Client: The target is a plasmid stabilization protein from Moraxella: MYTIEFDPDYEQELEFILTGIVLDYTVAYAEKIVAIIDDTIQTLKHQPKLFAIYADVPMYRKFLIDGKYAIFYIANDDAKTVRIVHIFPAVRDLPYLLQ

My starting antibody Fv, numbered sequentially along each chain, is: VH: QVQLPESGPRLVKPSETLSLTCSVSGEPILLYFSIWTWIRQHPGKGLEWIGNINLVEPPAYSPSLKTRLTISIDTSKNQFYLRLNSATAADTAVYYCARLRSLVGLRSYPRYYIDVWGQGTTVTVSS VL: DIVMTQSPLSLPVTPGEPASISCRSSQSLLHSNGYNYLDWYLQKPGQSPQLLIYLASNRASGVPDRFSGSGSGTYFTLKISRVEAEDVGVYYCMQELQTPFTFGQGTKVEIK

Here is the predicted structure of the unmutated complex.
Amino acid sequence: MYTIEFDPDYEQELEFILTGIVLDYTVAYAEKIVAIIDDTIQTLKHQPKLFAIYADVPMYRKFLIDGKYAIFYIANDDAKTVRIVHIFPAVRDLPYLLQ
Amino acid sequence: QVQLPESGPRLVKPSETLSLTCSVSGEPILLYFSIWTWIRQHPGKGLEWIGNINLVEPPAYSPSLKTRLTISIDTSKNQFYLRLNSATAADTAVYYCARLRSLVGLRSYPRYYIDVWGQGTTVTVSS
Amino acid sequence: DIVMTQSPLSLPVTPGEPASISCRSSQSLLHSNGYNYLDWYLQKPGQSPQLLIYLASNRASGVPDRFSGSGSGTYFTLKISRVEAEDVGVYYCMQELQTPFTFGQGTKVEIK
């Protein structure tokens, strides 16, 4: 079973996204996003390679939350870790954001 | 980086209202994982959590102070406030504002710790 | 409310020697997720408190590795492997399991 780690960049990015959701939509929708992220990350503990390698930046694997947010992570088999490194809105030009 | 200076009167008469302001600099006060907190330190004693306010939930108050306590926020000034009615000598303390962080948006692994403290302001309740 | 009790309340130390502070809670701080919701803070003379240890055993950023936390359930320990002059101040444990968040009485560490 893999250990989950969160990068500071991911935490800051998630904070801005959830803040924006509360201000522009609802707390309920922000909580839905958090719940989907939580459920997906729990699955990654057992299936760290569930999601495909991101072809544009192959060090990362990517999955979508509610079709609207892309989460990037690195599975490290030697360390038995899944490191959550970024979250962005699912938009074009993601490779620029990852550099 | 983030700084939390406290301000307000240093002397309050018994039965009057204790009012303090925390000015948040270095980041916006409305952030999802930031929980803005008041803590006080009594003379010769330890620390006491008073209450907090954040973007998501209604203010939370210490049960012993709840009936006299209001914590509020002004986003346009990037400030949050402590209002404690009917002050008594027992309210004499150093008052800190602080940032309590919820580091992770995961409900399975909640984390809450105070990573930034204000410098503290001494309030004396005396005749 | 969860009552936090620290021991000792005063701890005179000699630089270079180890020190140990204990914290006991009136109920278990062990959550079903496996974490113990206990933090340690240091208030140096004339300063505001600062975070040392979170979730019983994790050092905060910039905290020297001579500080370590351990314990589970209702009993927790902060250890300083080799006390330095800059380590003087008042040490507080705090439980973050449930509101109201509560602190121990503090342990004053000072040079003999």

Consultant: Every structure and outcome here comes from computer prediction, and none from laboratory measurement.

Client: The first step changes heavy arginine 107 to lysine and tyrosine 109 to phenylalanine, both in CDR-H3. Arg107 forms a salt bridge with target Glu31, and Tyr109 hydrogen-bonds to target Lys45. Should I expect a boost in binding?

Consultant: No, expect little change, so the starting design remains the baseline. Lys107 only grazes target Asp38, and heavy Tyr32 loses its hydrogen bond to target Glu31. Phe109 settles against target Ile4, Phe6 and Ile41, so hydrophobic packing may offset the lost polar bonds.

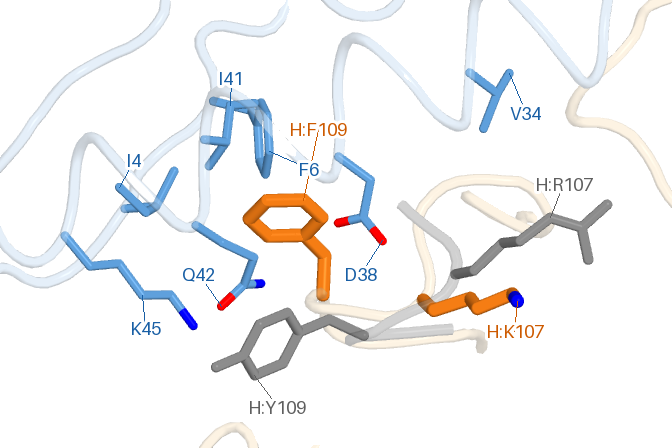
Heavy arginine 107 to lysine and tyrosine 109 to phenylalanine near target Phe6, Asp38 and Ile41, with old side chains gray, new ones orange and target residues blue. Only one of the repeated predictions is pictured each time, with dashes for its possible hydrogen bonds; the discussion ignores those that don't recur across predictions.

Client: Heavy Leu103, in the same loop, just brushes target Glu11. What is your verdict on leucine 103 to proline: tighter, looser or the same?

Consultant: Predicted to be about the same, and not kept. Pro103 has no lasting contact, and heavy Tyr32 and Arg107 both let go of target Glu31. Those bonds appear dispensable.

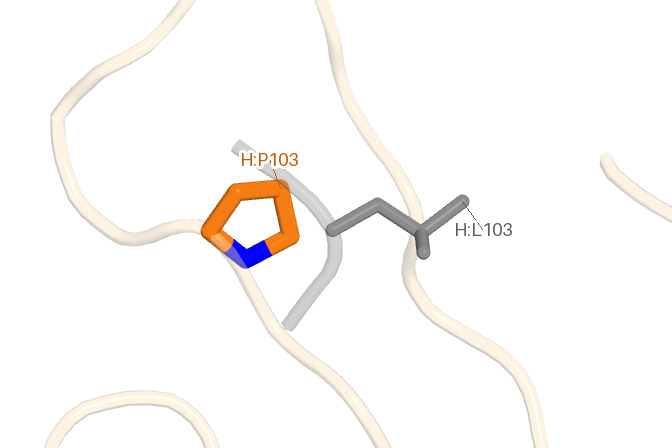
Heavy leucine 103 to proline, with the old binder overlaid on the new pose.

Client: Heavy Tyr32 in CDR-H1 packs against target Leu18, Val22 and Ala30, and hydrogen-bonds to Glu31 and, through backbone, Thr19. Does tyrosine 32 to aspartate improve on the baseline?

Consultant: No, the prediction is far worse, with no reliable binding pose. Aspartate probably cannot cover that hydrophobic patch, and it brings negative charge near target Glu31.

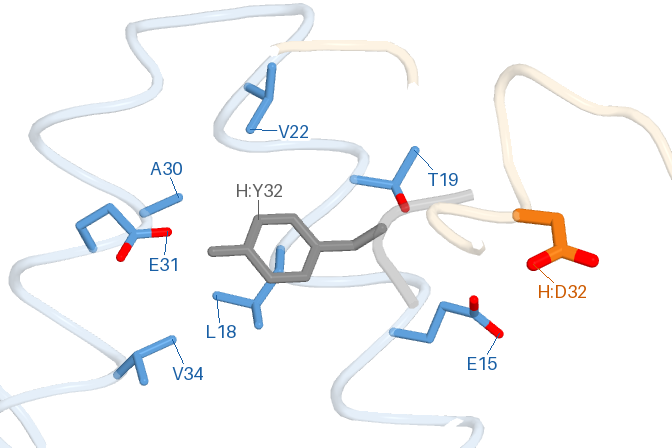
Heavy tyrosine 32 to aspartate, overlaid on the earlier pose beside target Leu18, Val22 and Glu31.

Client: Heavy Leu106 in CDR-H3 rests against target Phe6, Ile37, Asp38 and Ile41. Should leucine 106 to methionine strengthen binding?

Consultant: Yes, a boost is predicted, and this becomes the baseline. Met106 keeps only target Phe6 and Ile37, but heavy Arg107 trades target Glu31 for a salt bridge and backbone hydrogen bond with Asp38. Heavy Tyr32 also loses target Glu31 and gains packing on Thr19. Flexible, unbranched methionine may let the loop seat better.

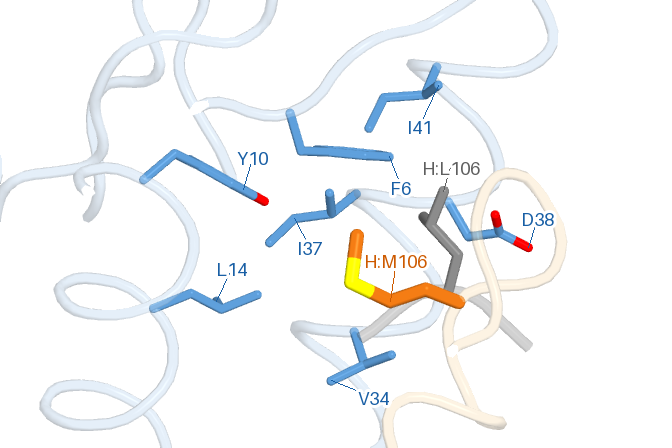
Heavy leucine 106 to methionine among target Phe6, Ile37, Asp38 and Ile41.

Client: Heavy Arg101 in CDR-H3 makes a salt bridge with target Glu15. Tighter, looser or the same with arginine 101 to tryptophan?

Consultant: Looser in the prediction, so arginine stays. Trp101 merely skims target Glu11 and Glu15. A neutral ring is probably a poor substitute for positive charge beside two acids.

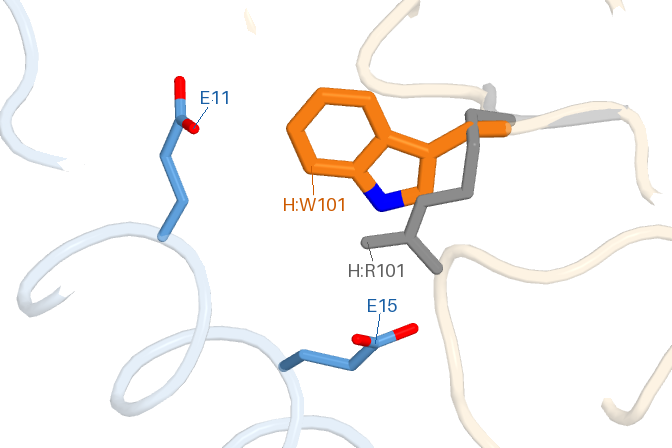
Heavy arginine 101 to tryptophan beside target Glu11 and Glu15.

Client: Light Glu96 in CDR-L3 has no stable target contact. Is glutamate 96 to arginine an improvement?

Consultant: No, it is modelled as on par, and the baseline stands. Arg96 makes no stable contact either. Heavy Arg111 gains packing on target Glu11 while heavy Met106 loses target Phe6, shifts that may cancel.

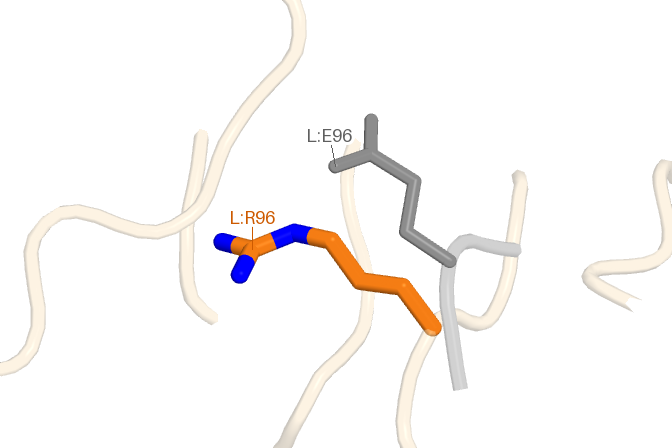
Light glutamate 96 to arginine, with no target residue close enough to show.

Client: Next come heavy valine 56 to phenylalanine in CDR-H2 and arginine 111 to lysine in CDR-H3. Val56 touches target Val27, and Arg111 forms a salt bridge with target Glu11. Should I expect a gain?

Consultant: No, expect a decline, so neither is kept. Phe56 reaches target Val22 as well as Val27, but Lys111 loses the bridge. Heavy Met106 gains target Ile41, while heavy Leu55 and Arg107 lose contacts with target Thr19 and Asp38. Either the added bulk or the missing bridge could be responsible.

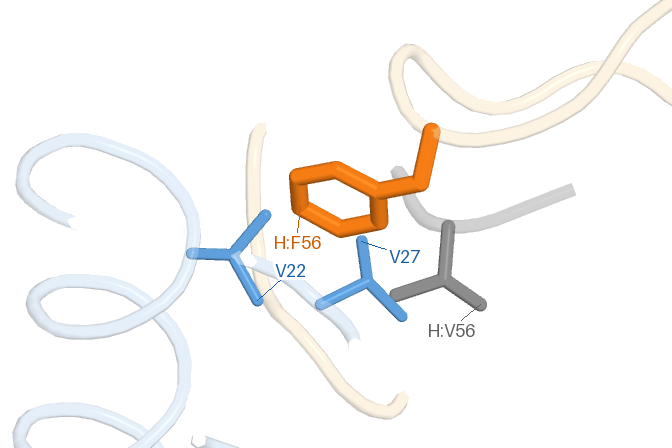
Heavy valine 56 to phenylalanine beside target Val22 and Val27.

Client: This step combines heavy valine 104 to threonine and tyrosine 113 to glutamate in CDR-H3 with light asparagine 58 to tyrosine in CDR-L2 and light glutamate 96 to arginine. None of the old residues steadily touches the target. Your verdict?

Consultant: Predicted tighter, and all four enter the baseline. The new residues make no steady contact either. Elsewhere, heavy Arg107 gains target Gln42, heavy Ser108 bonds to target Lys45, and heavy Pro110 meets target Glu11, while some contacts with target Phe6, Thr19 and Asp38 go. The effect looks indirect, perhaps through loop shape. No single edit earns the credit, and light Arg96 alone made little difference.

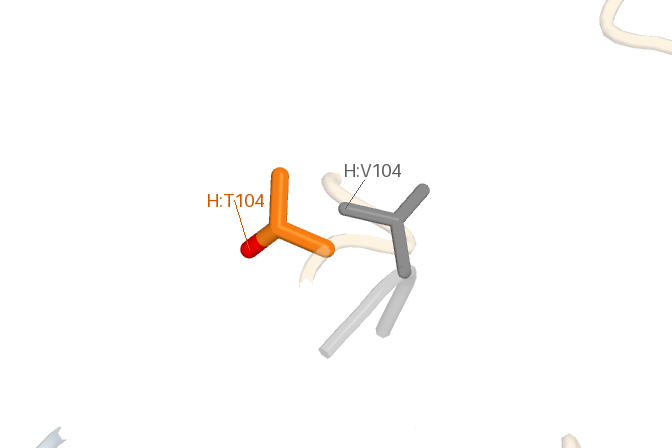
Heavy valine 104 to threonine, with no target residue within drawing range.

Client: What about heavy tyrosine 32 to serine with tyrosine 109 to aspartate? Tyr32 covers target Leu18, Val22, Ala30 and Val34 and has its backbone bond to Thr19, while Tyr109 grazes target Phe6. Does that beat the baseline?

Consultant: No, it is a large predicted step backward, without a dependable pose. Losing the well-packed ring at heavy 32 is the likelier cause, though this pair cannot separate the edits.

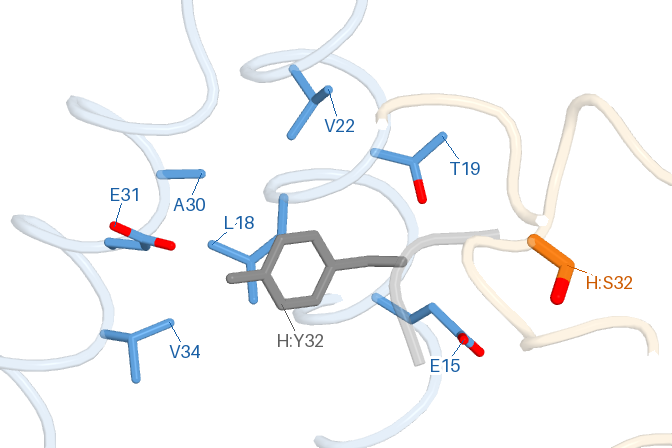
Heavy tyrosine 32 to serine, placed on the earlier pose near target Leu18, Val22 and Val34.

Client: Heavy Ser108 touches target Phe6 and hydrogen-bonds to Gln42 and Lys45. Heavy Pro110 lies against target Phe6 and Glu11. Should serine 108 to threonine with proline 110 to valine help binding?

Consultant: No, expect a steep decline, and the baseline holds. Thr108 only brushes target Asp38, Val110 has no steady contact, and heavy Arg107 loses target Gln42. Added branching or the loss of proline's rigidity may reshape the loop.

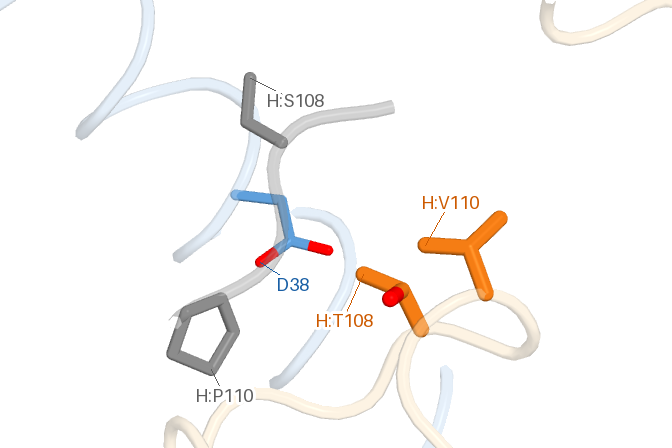
Heavy serine 108 to threonine and proline 110 to valine near target Asp38, with the old binder overlaid on the new pose.

Client: Now take heavy leucine 31 to isoleucine, leucine 55 to valine, arginine 101 to lysine and proline 110 to phenylalanine, spanning all three heavy CDRs. On the target, Leu31 touches Glu15 and Phe16, and Leu55 touches Thr19, Val22 and Leu23. Arg101 pairs with target Glu15, and Pro110 meets target Phe6 and Glu11. Tighter, looser or the same?

Consultant: Much looser by prediction, with no trustworthy pose, so all are dropped. Three edits are chemically mild, but altering four contact points together may disturb the fit too much. The blame cannot be assigned.

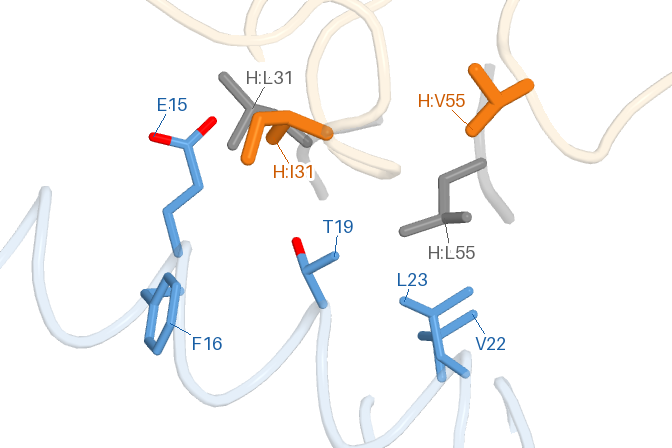
Heavy leucine 31 to isoleucine and leucine 55 to valine near target Glu15, Phe16, Thr19 and Val22.

Client: Heavy Ser34 in CDR-H1 lightly touches target Glu15, and heavy Asp115 in CDR-H3 has no stable contact. Is serine 34 to lysine with aspartate 115 to glutamate an improvement?

Consultant: Yes, a predicted improvement, and both join the baseline. Lys34 forms a salt bridge with target Glu15, while heavy Arg101 leaves that acid and pairs with target Glu11. Heavy Ser108 loses its bond to target Lys45, and heavy Glu115 has no steady contact. Giving each acid a positive partner plausibly helps, though neither edit appears alone.

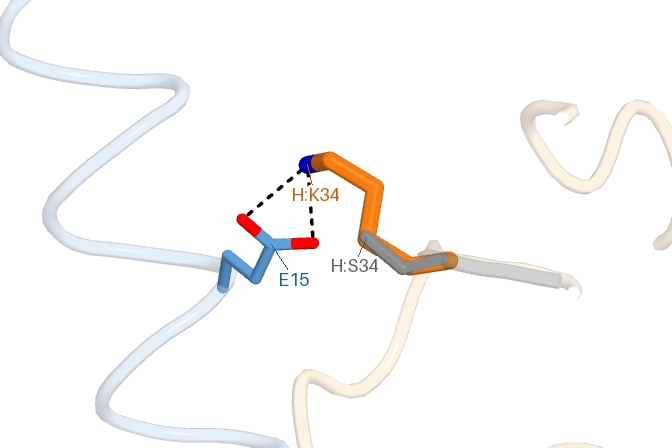
Heavy serine 34 to lysine beside target Glu15.

Client: In CDR-H2, heavy Leu55 packs against target Thr19 and Val22, and heavy Val56 against target Val27. Should I expect a boost from leucine 55 to phenylalanine with valine 56 to leucine?

Consultant: No, expect a decline, so the baseline stays. Phe55 keeps the same partners, and Leu56 adds target Val22. The contacts don't explain the drop, although larger side chains may fit this spot less comfortably.

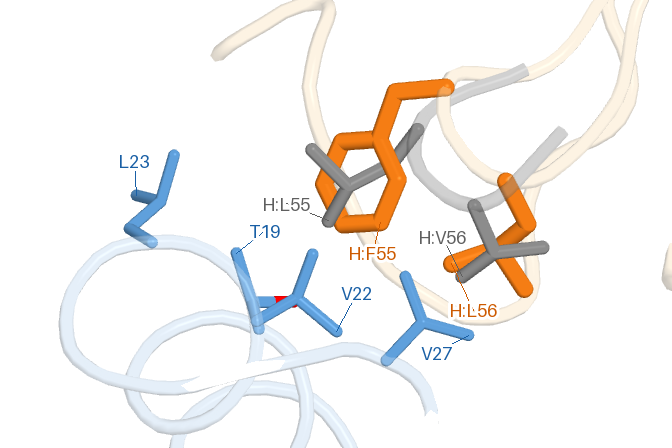
Heavy leucine 55 to phenylalanine and valine 56 to leucine near target Thr19, Val22 and Val27.

Client: Heavy Tyr32 now packs against target Leu18, Thr19, Val22, Ala30 and Val34, keeping its backbone bond. Your verdict on tyrosine 32 to serine alone?

Consultant: Predicted far looser, and not adopted. No convincing pose emerges, even with heavy Tyr109 intact. A hydroxyl without the ring is apparently not enough.

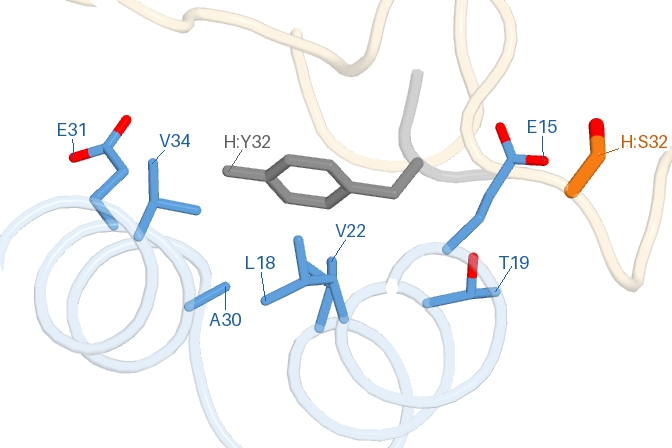
Heavy tyrosine 32 to serine, superimposed on the earlier pose near target Leu18, Thr19 and Val22.

Client: From those same contacts, does heavy tyrosine 32 to glycine improve on the baseline?

Consultant: No, it is a major predicted setback, again without a reliable pose. Aspartate, serine and glycine all remove the ring, which suggests that covering this hydrophobic patch anchors the complex.

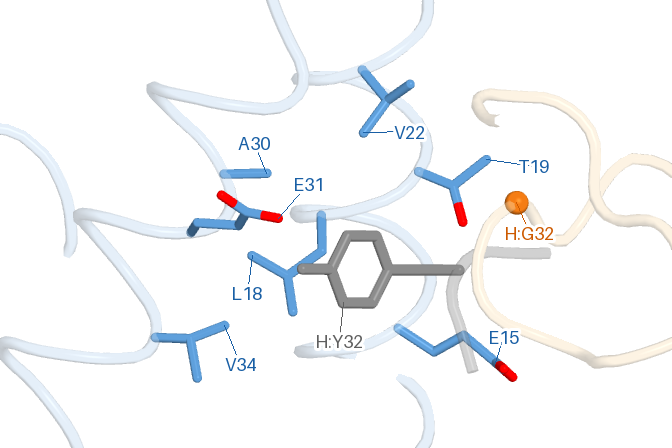
Heavy tyrosine 32 to glycine, superimposed on the earlier pose near target Leu18, Ala30 and Val34.

Client: Consider heavy valine 56 to tyrosine, methionine 106 to tyrosine, arginine 107 to histidine and serine 108 to arginine. Val56 touches target Val27, and Met106 now touches target Val34. Arg107 bridges to target Asp38 and Asp39, has a backbone bond to Asp38 and leans on Gln42. Ser108 meets target Phe6 and bonds to Gln42. Should binding strengthen?

Consultant: No, expect a sharp decline, with no dependable pose and nothing kept. Mostly neutral histidine is unlikely to sustain the salt bridges, and the other three edits add bulk. Any of them could contribute.

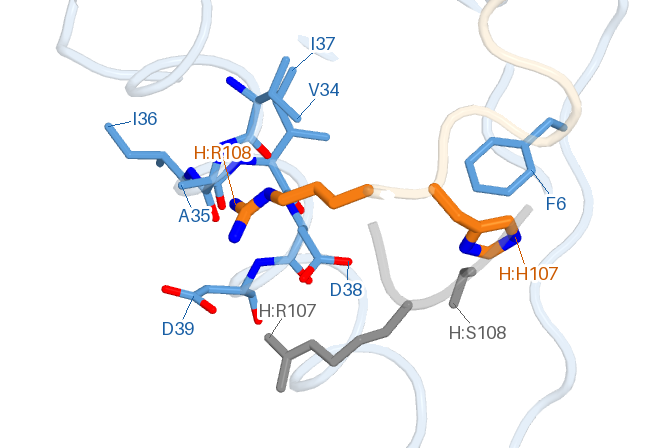
Heavy arginine 107 to histidine and serine 108 to arginine, overlaid on the earlier pose near target Phe6, Asp38 and Asp39.

Client: Heavy Phe33 in CDR-H1 packs against target Leu14, Glu15 and Leu18, with a backbone hydrogen bond to Glu15. Tighter, looser or the same with phenylalanine 33 to methionine?

Consultant: Far looser in the prediction, so phenylalanine stays. Met33 retains all those contacts, and heavy Leu30 even gains target Leu23. The contacts don't account for the loss, but a flat, rigid ring may fill the site better than a flexible chain.

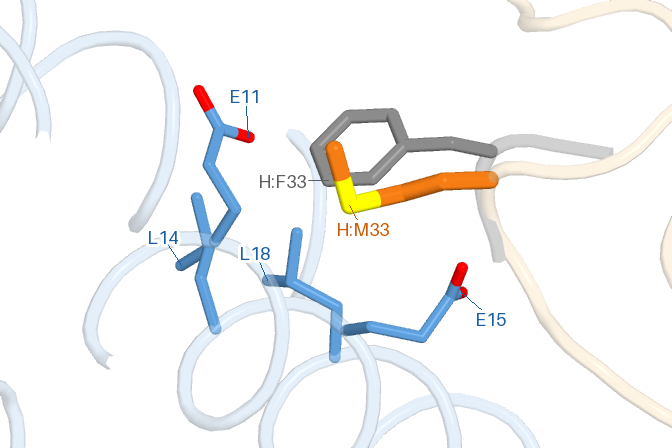
Heavy phenylalanine 33 to methionine beside target Leu14, Glu15 and Leu18.

Client: Which design comes out best overall?

Consultant: The one carrying heavy Lys34, Thr104, Met106, Glu113 and Glu115 with light Tyr58 and Arg96. It is predicted to bind far better than the start, with a confidently modelled interface: VH: QVQLPESGPRLVKPSETLSLTCSVSGEPILLYFKIWTWIRQHPGKGLEWIGNINLVEPPAYSPSLKTRLTISIDTSKNQFYLRLNSATAADTAVYYCARLRSLTGMRSYPRYEIEVWGQGTTVTVSS VL: DIVMTQSPLSLPVTPGEPASISCRSSQSLLHSNGYNYLDWYLQKPGQSPQLLIYLASYRASGVPDRFSGSGSGTYFTLKISRVEAEDVGVYYCMQRLQTPFTFGQGTKVEIK

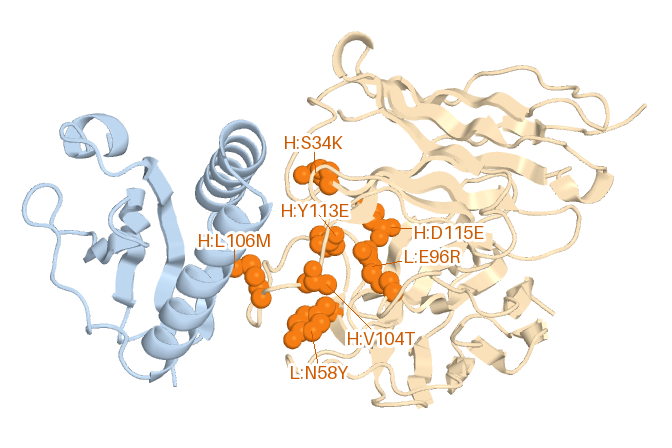
The final complex, with the target pale blue, the binder pale orange and side chains that differ from the start as orange spheres.

Client: What does this target want from a binder?

Consultant: The predictions favor a heavy-chain interface built on aromatic packing and positive charge. Heavy Tyr32 and Phe33 cover the helical patch around target Leu14, Leu18, Val22, Ala30 and Val34. Moderate-sized hydrophobic residues surround them: heavy Leu31 on target Phe16, heavy Leu55 and Val56 on target Val22 and Val27, and flexible heavy Met106 on target Val34.

The target's acids suit basic partners, with heavy Lys34 at Glu15, Arg101 at Glu11 and Arg107 at Asp38 and Asp39. Bonds to target Glu31 seem optional. Small heavy Ser108 and rigid Pro110 fit against target Phe6.

The predictions argue against removing the ring at heavy 32 or 33, or swapping the charge at heavy 101 for an aromatic. On evidence from combined edits only, they also discourage enlarging heavy 55 and 56 or replacing heavy Ser108 and Pro110.